Substitutions in a minibinder against a DUF1493 domain-containing protein

The target was a DUF1493 domain-containing protein from Enterobacterales.

Target sequence: METVSDKEIQAMILKELPLMTSFTLKIQTPDIDSPLQETFEAEDIAEMAQALFRHFGTEHSCFDLAAYYPWKTSGWFSRKPVIQDKPPLTIRMFVASVKAGRWSSG

Starting 75-residue binder: QLVIKGPRPASNPAIYGKSYITLKPKEKDGKDIIIARFYRKGIVVEFEFEALSEETILKNILKAKKYFIEKFILQ

Folding the sequences together gives this model.
Amino acid sequence: METVSDKEIQAMILKELPLMTSFTLKIQTPDIDSPLQETFEAEDIAEMAQALFRHFGTEHSCFDLAAYYPWKTSGWFSRKPVIQDKPPLTIRMFVASVKAGRWSSG
Amino acid sequence: QLVIKGPRPASNPAIYGKSYITLKPKEKDGKDIIIARFYRKGIVVEFEFEALSEETILKNILKAKKYFIEKFILQ
């Protein structure tokens, strides 16, 4: 079987997400393990996931973005760490699901 | 032809104190546009402009950045 490499899957994920840059226009690539919720709005992730799953034929009946949102933000009065009550959603999770052929709950 | 939408609270800001831009190509009414969102201090402002050339895209991004900083950050 001709297998799709992790790099090919990750490249499509990054292509379907909005391009992230600094204010000096330096491209910033999300780390494979960082929570995507910290950078991208839910609709951007939903659009990427839809394109990704359609492209690779990934079964995704278990994918429910509501399980990962809302992502909590700090209030400007407080510098205390924000404790999230939703799990992180990462590029690694999407790559693993494409390779498995179905979304794994995470 | 810089269309401006916002400011609005960012729905999922990164870490406060961080600034970043996202760029998303889109087709609208048969034209290629860029949607540029500028995030800083928990707000986002969205700029839309036609993607005519690399030079024009860069020029509009820099124009949007100047506008964003002057109107929404340095106040």
């Amino acid at each position: 079987m001709e297998t799709v490499s992790d790099k090919e899957i990750q490249a499509m994920i990054l292509k379907e997400l909005p391009l992230m840059t600094s204010f000096t226009l330096k491209i910033q690539t999300p780390d494979i393990d960082s929570p995507l919720q910290e950078t991208f709005e839910a609709e951007d992730i939903a659009e990427m996931a839809q394109a990704l799953f359609r492209h690779f034929g990934t079964e995704h009946s278990c994918f429910d973005l509501a399980a990962y949102y809302p992502w909590k933000t700090s209030g400007w009065f407080s510098r205390k760490p924000v404790i999230q009550d939703k799990p992180p959603l990462t590029i690694r999770m999407f790559v693993a699901s494409v390779k498995a052929g179905r979304w794994s709950s995470g | 032809q810089l269309v401006i939408k916002g400011p609005r609270p960012a729905s999922n800001p990164a870490i406060y104190g961080k600034s970043y831009i996202t760029l998303k190509p889109k087709e609208k009414d048969g034209k290629d546009i860029i949607i540029a969102r500028f995030y800083r201090k928990g707000i986002v402002v969205e700029f839309e402009f036609e993607a005519l050339s690399e030079e024009t895209i860069l020029k509009n991004i820099l124009k949007a950045k100047k506008y964003f900083i002057e109107k929404f950050i340095l106040q």

All structures and binding changes described here came from computational prediction, and none was measured.

Making I21L and L23F in the starting binder produced no clear change in predicted binding, so it remained the parent sequence. Both strand positions kept their backbone hydrogen bonds, to target T21 and L19 respectively. Binder L21 still lay against target F23, while the new phenylalanine exchanged nonpolar contact with target L19 for target T21 and L25, apparently an even trade.

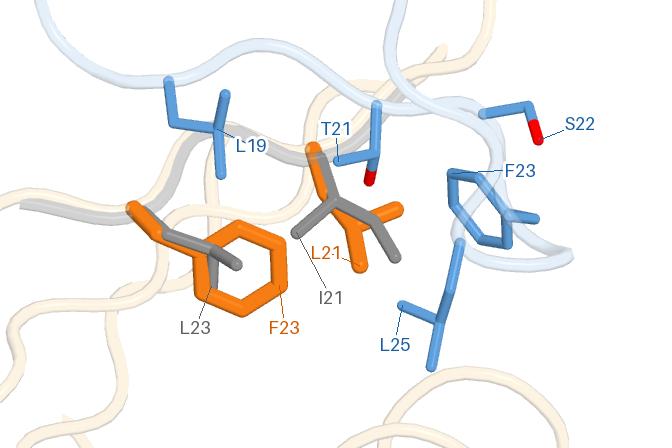
I21L and L23F near target L19, T21, F23 and L25, with old side chains gray, new ones orange and target residues blue. These views use one predicted model apiece and draw its polar contacts as dashes; the text goes by what most predictions agree on, which may be fewer bonds.

Relative to the parent sequence, R8M, K24Q and F38V gave a far poorer predicted binder. Binder R8 had formed a salt bridge with target E41, and K24 with target D44 and E47. The neutral replacements lost these, whereas V38 still reached target F23. Removing positive charge opposite an acidic surface was the likeliest cause.

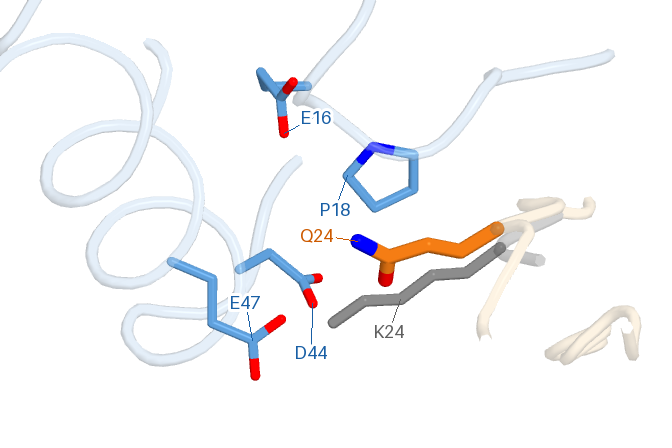
K24Q beside target P18, D44 and E47.

In the model, P13Q, Y16F, I21F and K24H appeared to compromise binding severely. Binder H24 stayed against target P18 but lost the salt bridges to target D44 and E47, and Q13 only grazed target T73, where proline had rested. The new phenylalanines reached more of the target, including W76 and L25, but evidently did not compensate.

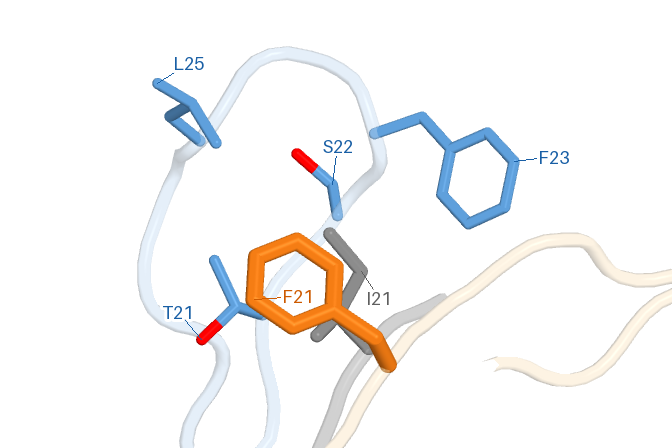
I21F beside target T21, S22, F23 and L25.

With A14K, Y16M and S19Y in place, the binder was predicted to underperform the parent sequence. In this binder loop, M16 lost the contact that tyrosine had made with target S74, a possible reason for the decline. Position 14 remained marginal to target E38 despite its new positive charge, and position 19 stayed against target F23.

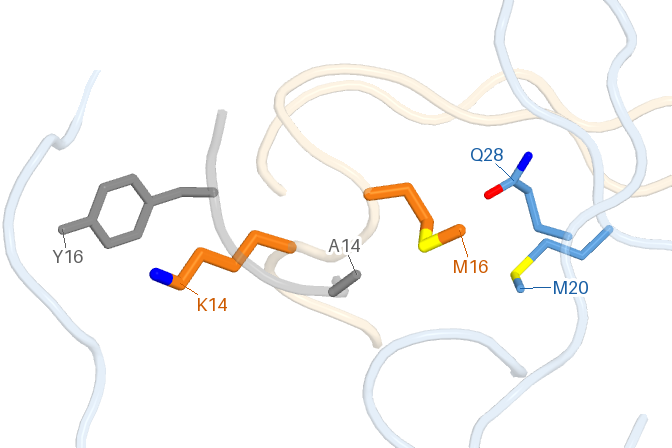
Y16M and A14K with target M20 and Q28, the old binder overlaid on the new pose.

Introducing S11K and Y16Q improved predicted binding, and this candidate became the parent sequence. Binder S11 had hydrogen-bonded to target E41, whereas K11 lay against it, and Q16 preserved the contact with target S74. Binder R37 also gained a salt bridge to target E41. Extra positive charge near that glutamate may have helped, although the substitutions were not tested separately.

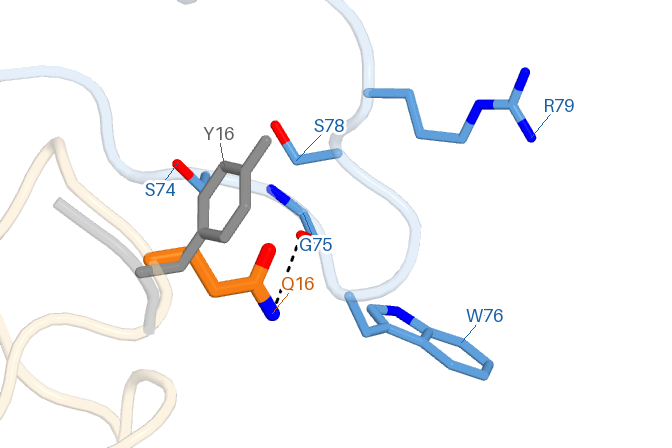
Y16Q beside target S74, G75, W76, S78 and R79.

Compared with the new parent sequence, R8P, Q16K, I21L and F68Y made a much weaker predicted binder. Proline removed the salt bridge from binder position 8 to target E41, binder K11 lost its contact there too, and K16 only brushed target S74. Binder L21 and Y68 maintained their contacts with target F23, which suggested that the damage lay mainly around target E41 and S74.

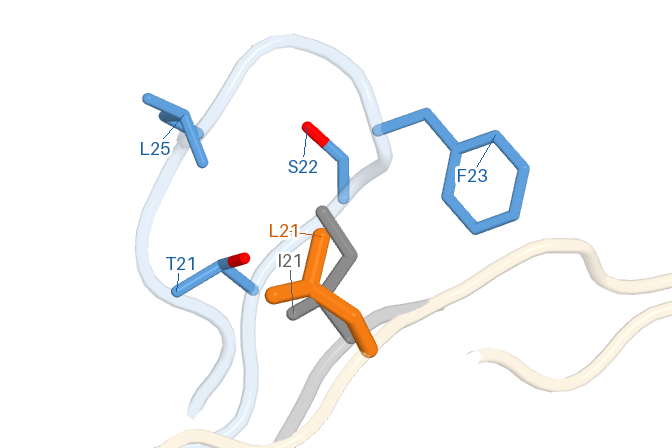
I21L beside target T21, S22, F23 and L25.

S19P, Y20F, R40Y and K65L appeared to boost modelled binding and were carried into the parent sequence. Binder L65 gave up lysine's hydrogen bond to the backbone of target F23 but offered that residue a fully nonpolar neighbor, and P19 also lay against it. Binder F20 stayed on target M20 and T39 without tyrosine's hydrogen bond, while Y40 made no lasting contact. A more hydrophobic setting for target F23 and M20 could explain the gain, though no single substitution could be credited.

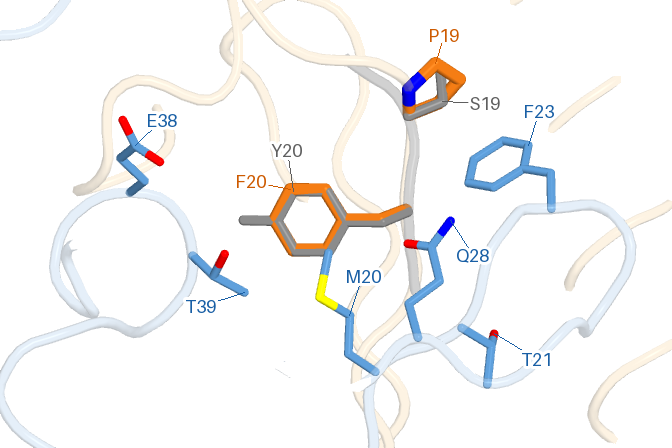
Y20F and S19P among target M20, T21, F23, E38 and T39.

Carrying P9S and D29N, the binder was expected to bind less well than the parent sequence. Neither position engaged the target before or after. Binder I15 lost contact with target S74 while binder P13 gained one with target T73, hinting at an indirect effect on the loop that follows position 9.

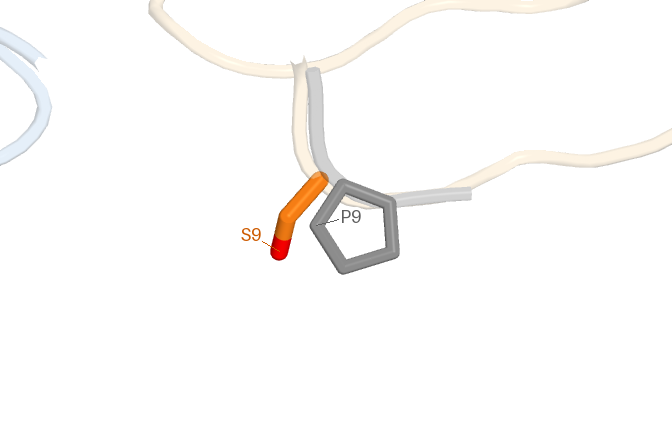
P9S, with no target residue close enough to draw.

Adopting I4F, P9S and E70K resulted in a loss of predicted binding. These positions likewise made no sustained contact with the target. Binder I15 again left target S74 and binder I73 came against target F23, but the contacts offered no direct explanation.

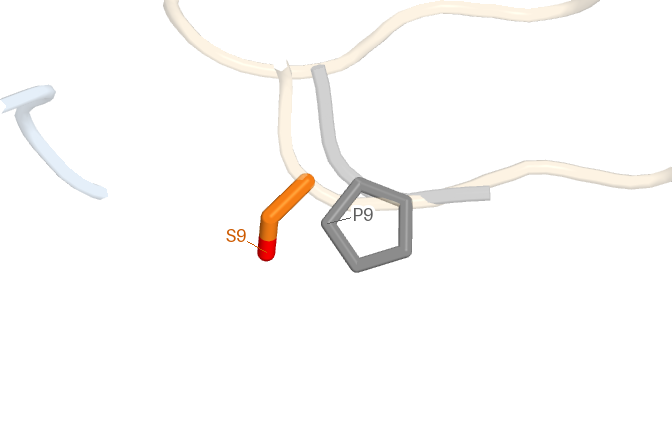
P9S, with no target residue within drawing distance.

Against the parent sequence, K24Y, Y39F and I73W yielded a far poorer predicted binder. Binder Y24 kept the contact with target P18 but not the salt bridges to target D44 and E47, and F39 lacked the hydroxyl that had hydrogen-bonded to target E41. Binder W73 gained firmer contact with target F23, which apparently could not offset these polar losses.

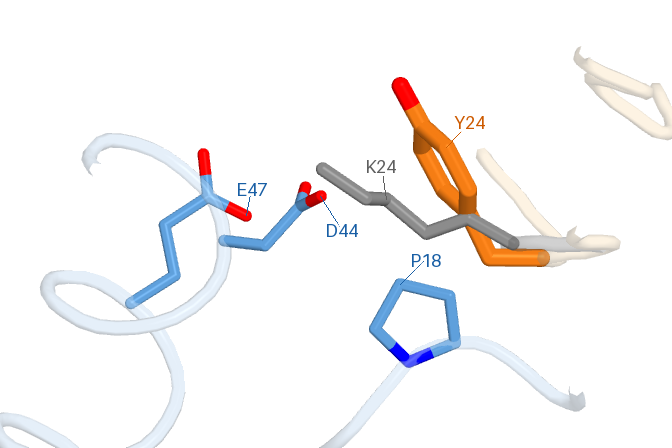
K24Y beside target P18, D44 and E47.

In the prediction, P19R and F38D appeared to impair binding greatly. Binder R19 still touched target F23, but D38 lost the contact that phenylalanine had made there, and binder L65 and F68 lost theirs as well. Placing charged groups in this hydrophobic cluster probably disrupted the pocket around the target's aromatic ring.

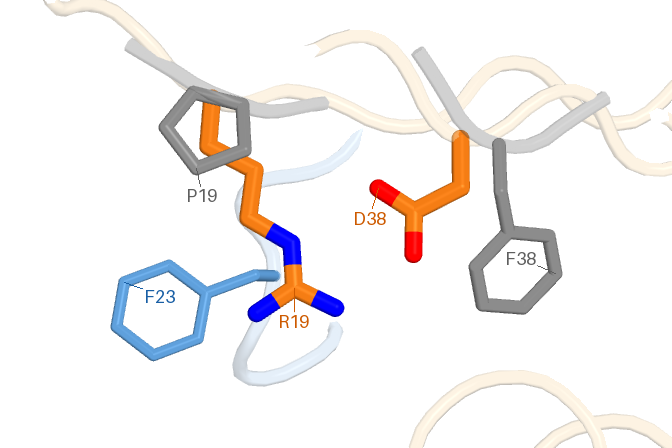
P19R and F38D around target F23.

With A10G and R37E, the binder was predicted to fall far short of the parent sequence. Binder R37 had formed salt bridges with target E41 and D44, whereas E37 put a negative charge close to target E41. Binder K24 also lost its salt bridge to target E47, and binder N12 its hydrogen bond to the target T39 backbone. Position 10 remained peripheral, so the charge reversal was the more plausible cause.

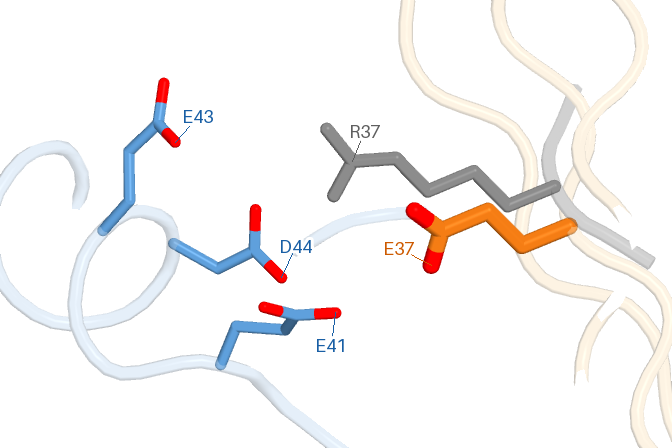
R37E facing target E41, E43 and D44.

Taking on P7Q, P9S and K63E lowered predicted binding. None of these binder positions had a persistent target contact in either form, and the contacts did not account for the result.

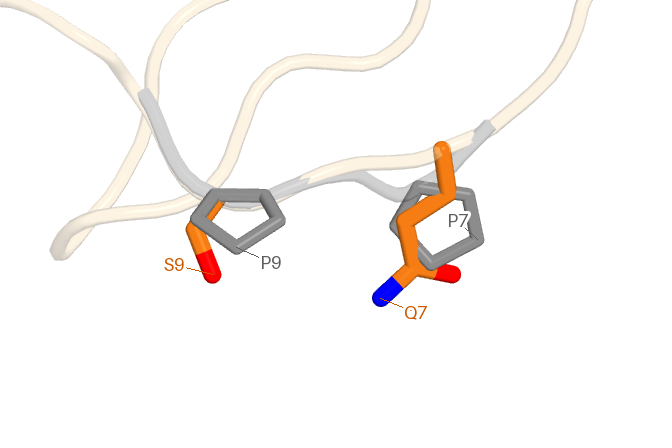
P9S and P7Q, with no target residue near enough to show.

Relative to the parent sequence, P9S and K63E alone also made a poorer predicted binder, so P7Q was not required for a decline. Neither position bound the target directly in the model, although binder I15 lost target S74 and binder P13 gained target T73. Either a shift in the loop or the binder's reduced positive charge might have contributed.

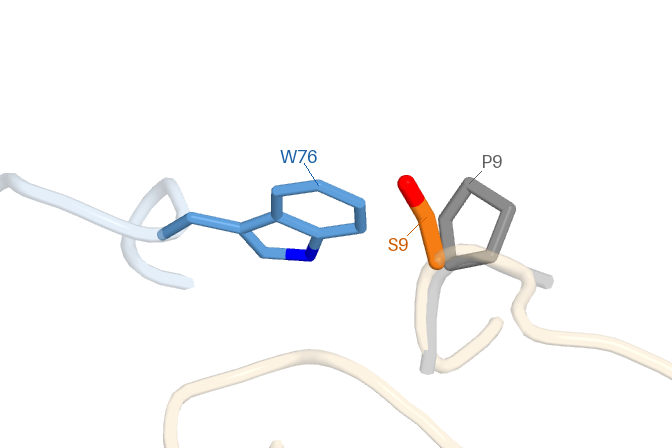
P9S with target W76.

K11V, P13N and F20L appeared to reduce computed binding sharply. Binder V11 still touched target E41 but carried no charge, and the smaller L20 kept target M20 while losing target T39. Binder N13 gave up proline's contact with target W71 and formed hydrogen bonds with target E38 and S74. Additional hydrogen bonds therefore did not guarantee a better prediction.

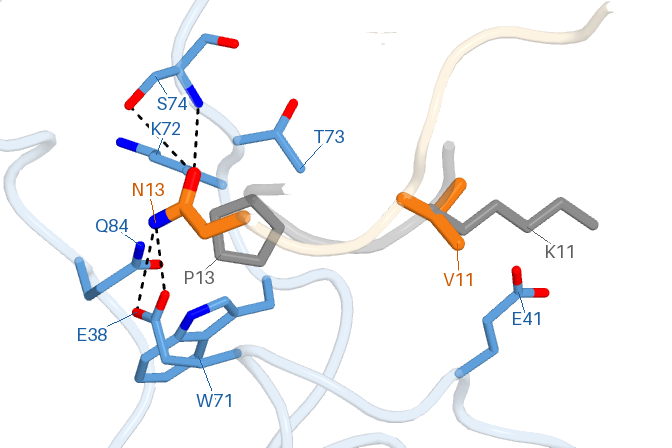
P13N and K11V near target E38, E41, W71 and S74.

With R8F and F20S in place, the binder was predicted to perform far below the parent sequence. Binder F8 lost the salt bridge to target E41, and S20 touched target M20 but no longer T39. The pose shifted, and the binder loop lost contacts with target E38, T39 and S74. Both the arginine and the aromatic ring may have helped to position the binder.

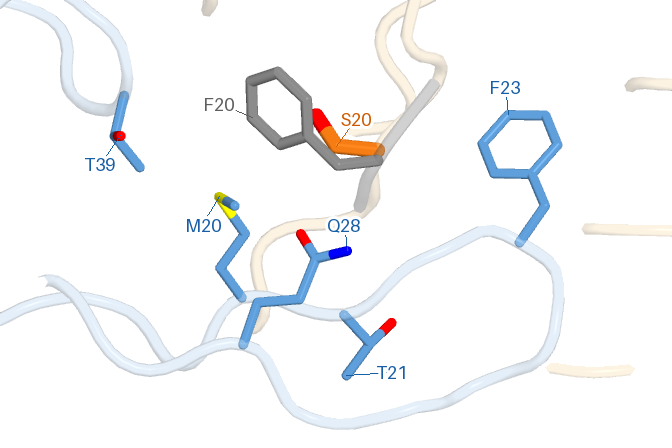
F20S among target M20, T21, F23 and T39.

Introducing K11L, I15Q, I21Y and Y39I caused a large loss of predicted binding. Opposite target E41, binder L11 kept contact without a charge and I39 lost tyrosine's hydrogen bond. Binder Q15 no longer rested on target S74. The bulkier Y21 spread across target T21, S22, F23 and L25, while binder I61 lost target L25, as it had when I21F was present. Poorer pairing with target E41 and crowding at binder position 21 were both possible causes.

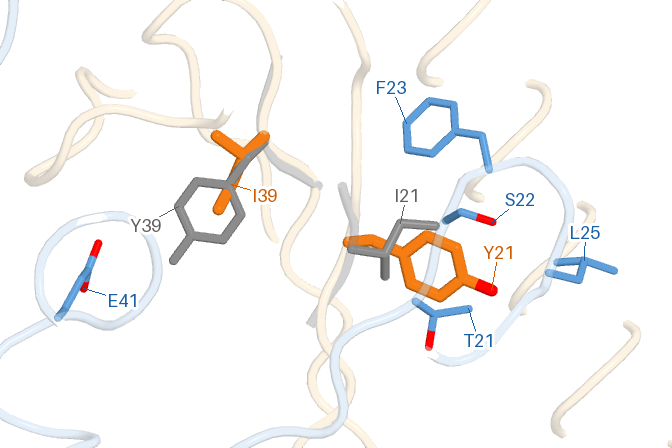
I21Y and Y39I near target T21, F23, L25 and E41.

Compared with the parent sequence, P7Q, P9S and I15S gave a better predicted binder and were retained. Positions 7 and 9 stayed clear of the target, and S15 gave up isoleucine's contact with target S74. However, binder A14 now lay against target E38 with a backbone-to-backbone hydrogen bond, and binder Q16 hydrogen-bonded to the target S74 backbone. P7Q and P9S had fared worse alongside K63E, so the small serine at position 15 may have let the loop settle, though I15S was never tested alone.

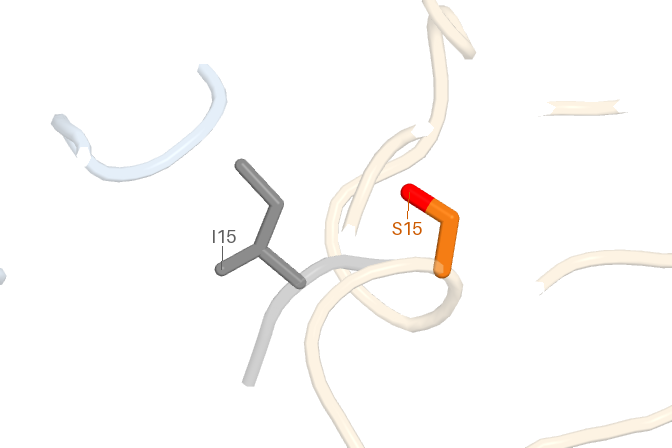
I15S, with the old binder overlaid on the new pose and no target residue close enough to draw.

This candidate was the best overall, with a confidently modelled interface and far better predicted binding than the start. It carried P7Q, P9S, S11K, I15S, Y16Q, S19P, Y20F, R40Y and K65L.

Final binder sequence: QLVIKGQRSAKNPASQGKPFITLKPKEKDGKDIIIARFYYKGIVVEFEFEALSEETILKNILKALKYFIEKFILQ

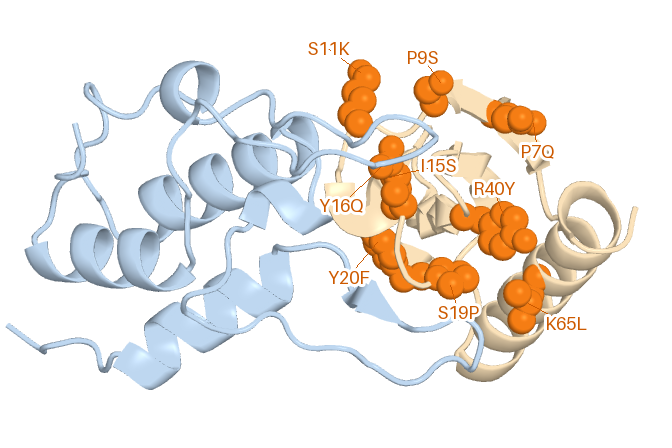
The final complex, with the target pale blue, the binder pale orange and side chains that differ from the start as orange spheres.

The predictions favored a binder that paired a strand with the target and flanked it with charged and hydrophobic patches. Binder I21 and L23 made the backbone hydrogen bonds to target T21 and L19, and tolerated a joint change to leucine and phenylalanine. The target's acidic E41, E43, D44 and E47 called for basic partners, supplied by binder R8, K24, K26 and R37, with K11 and the Y39 hydroxyl also at target E41. Target F23 was best accommodated by nonpolar binder P19, I21, F38, L65 and F68, while binder I61 met target L25 and an aromatic ring at binder position 20 covered target M20 and T39. In the binder loop, the preferred combination placed N12, P13, A14 and Q16 against target T39, W71, E38 and S74, with a small residue at position 15.

The predictions disfavored candidates that removed positive charge at binder positions 8, 11, 24 or 37, lost the hydroxyl at 39, put an acid at 38, shrank the ring at 20 or placed an aromatic residue at 21. Because these substitutions always came in groups, their individual costs remained inferences.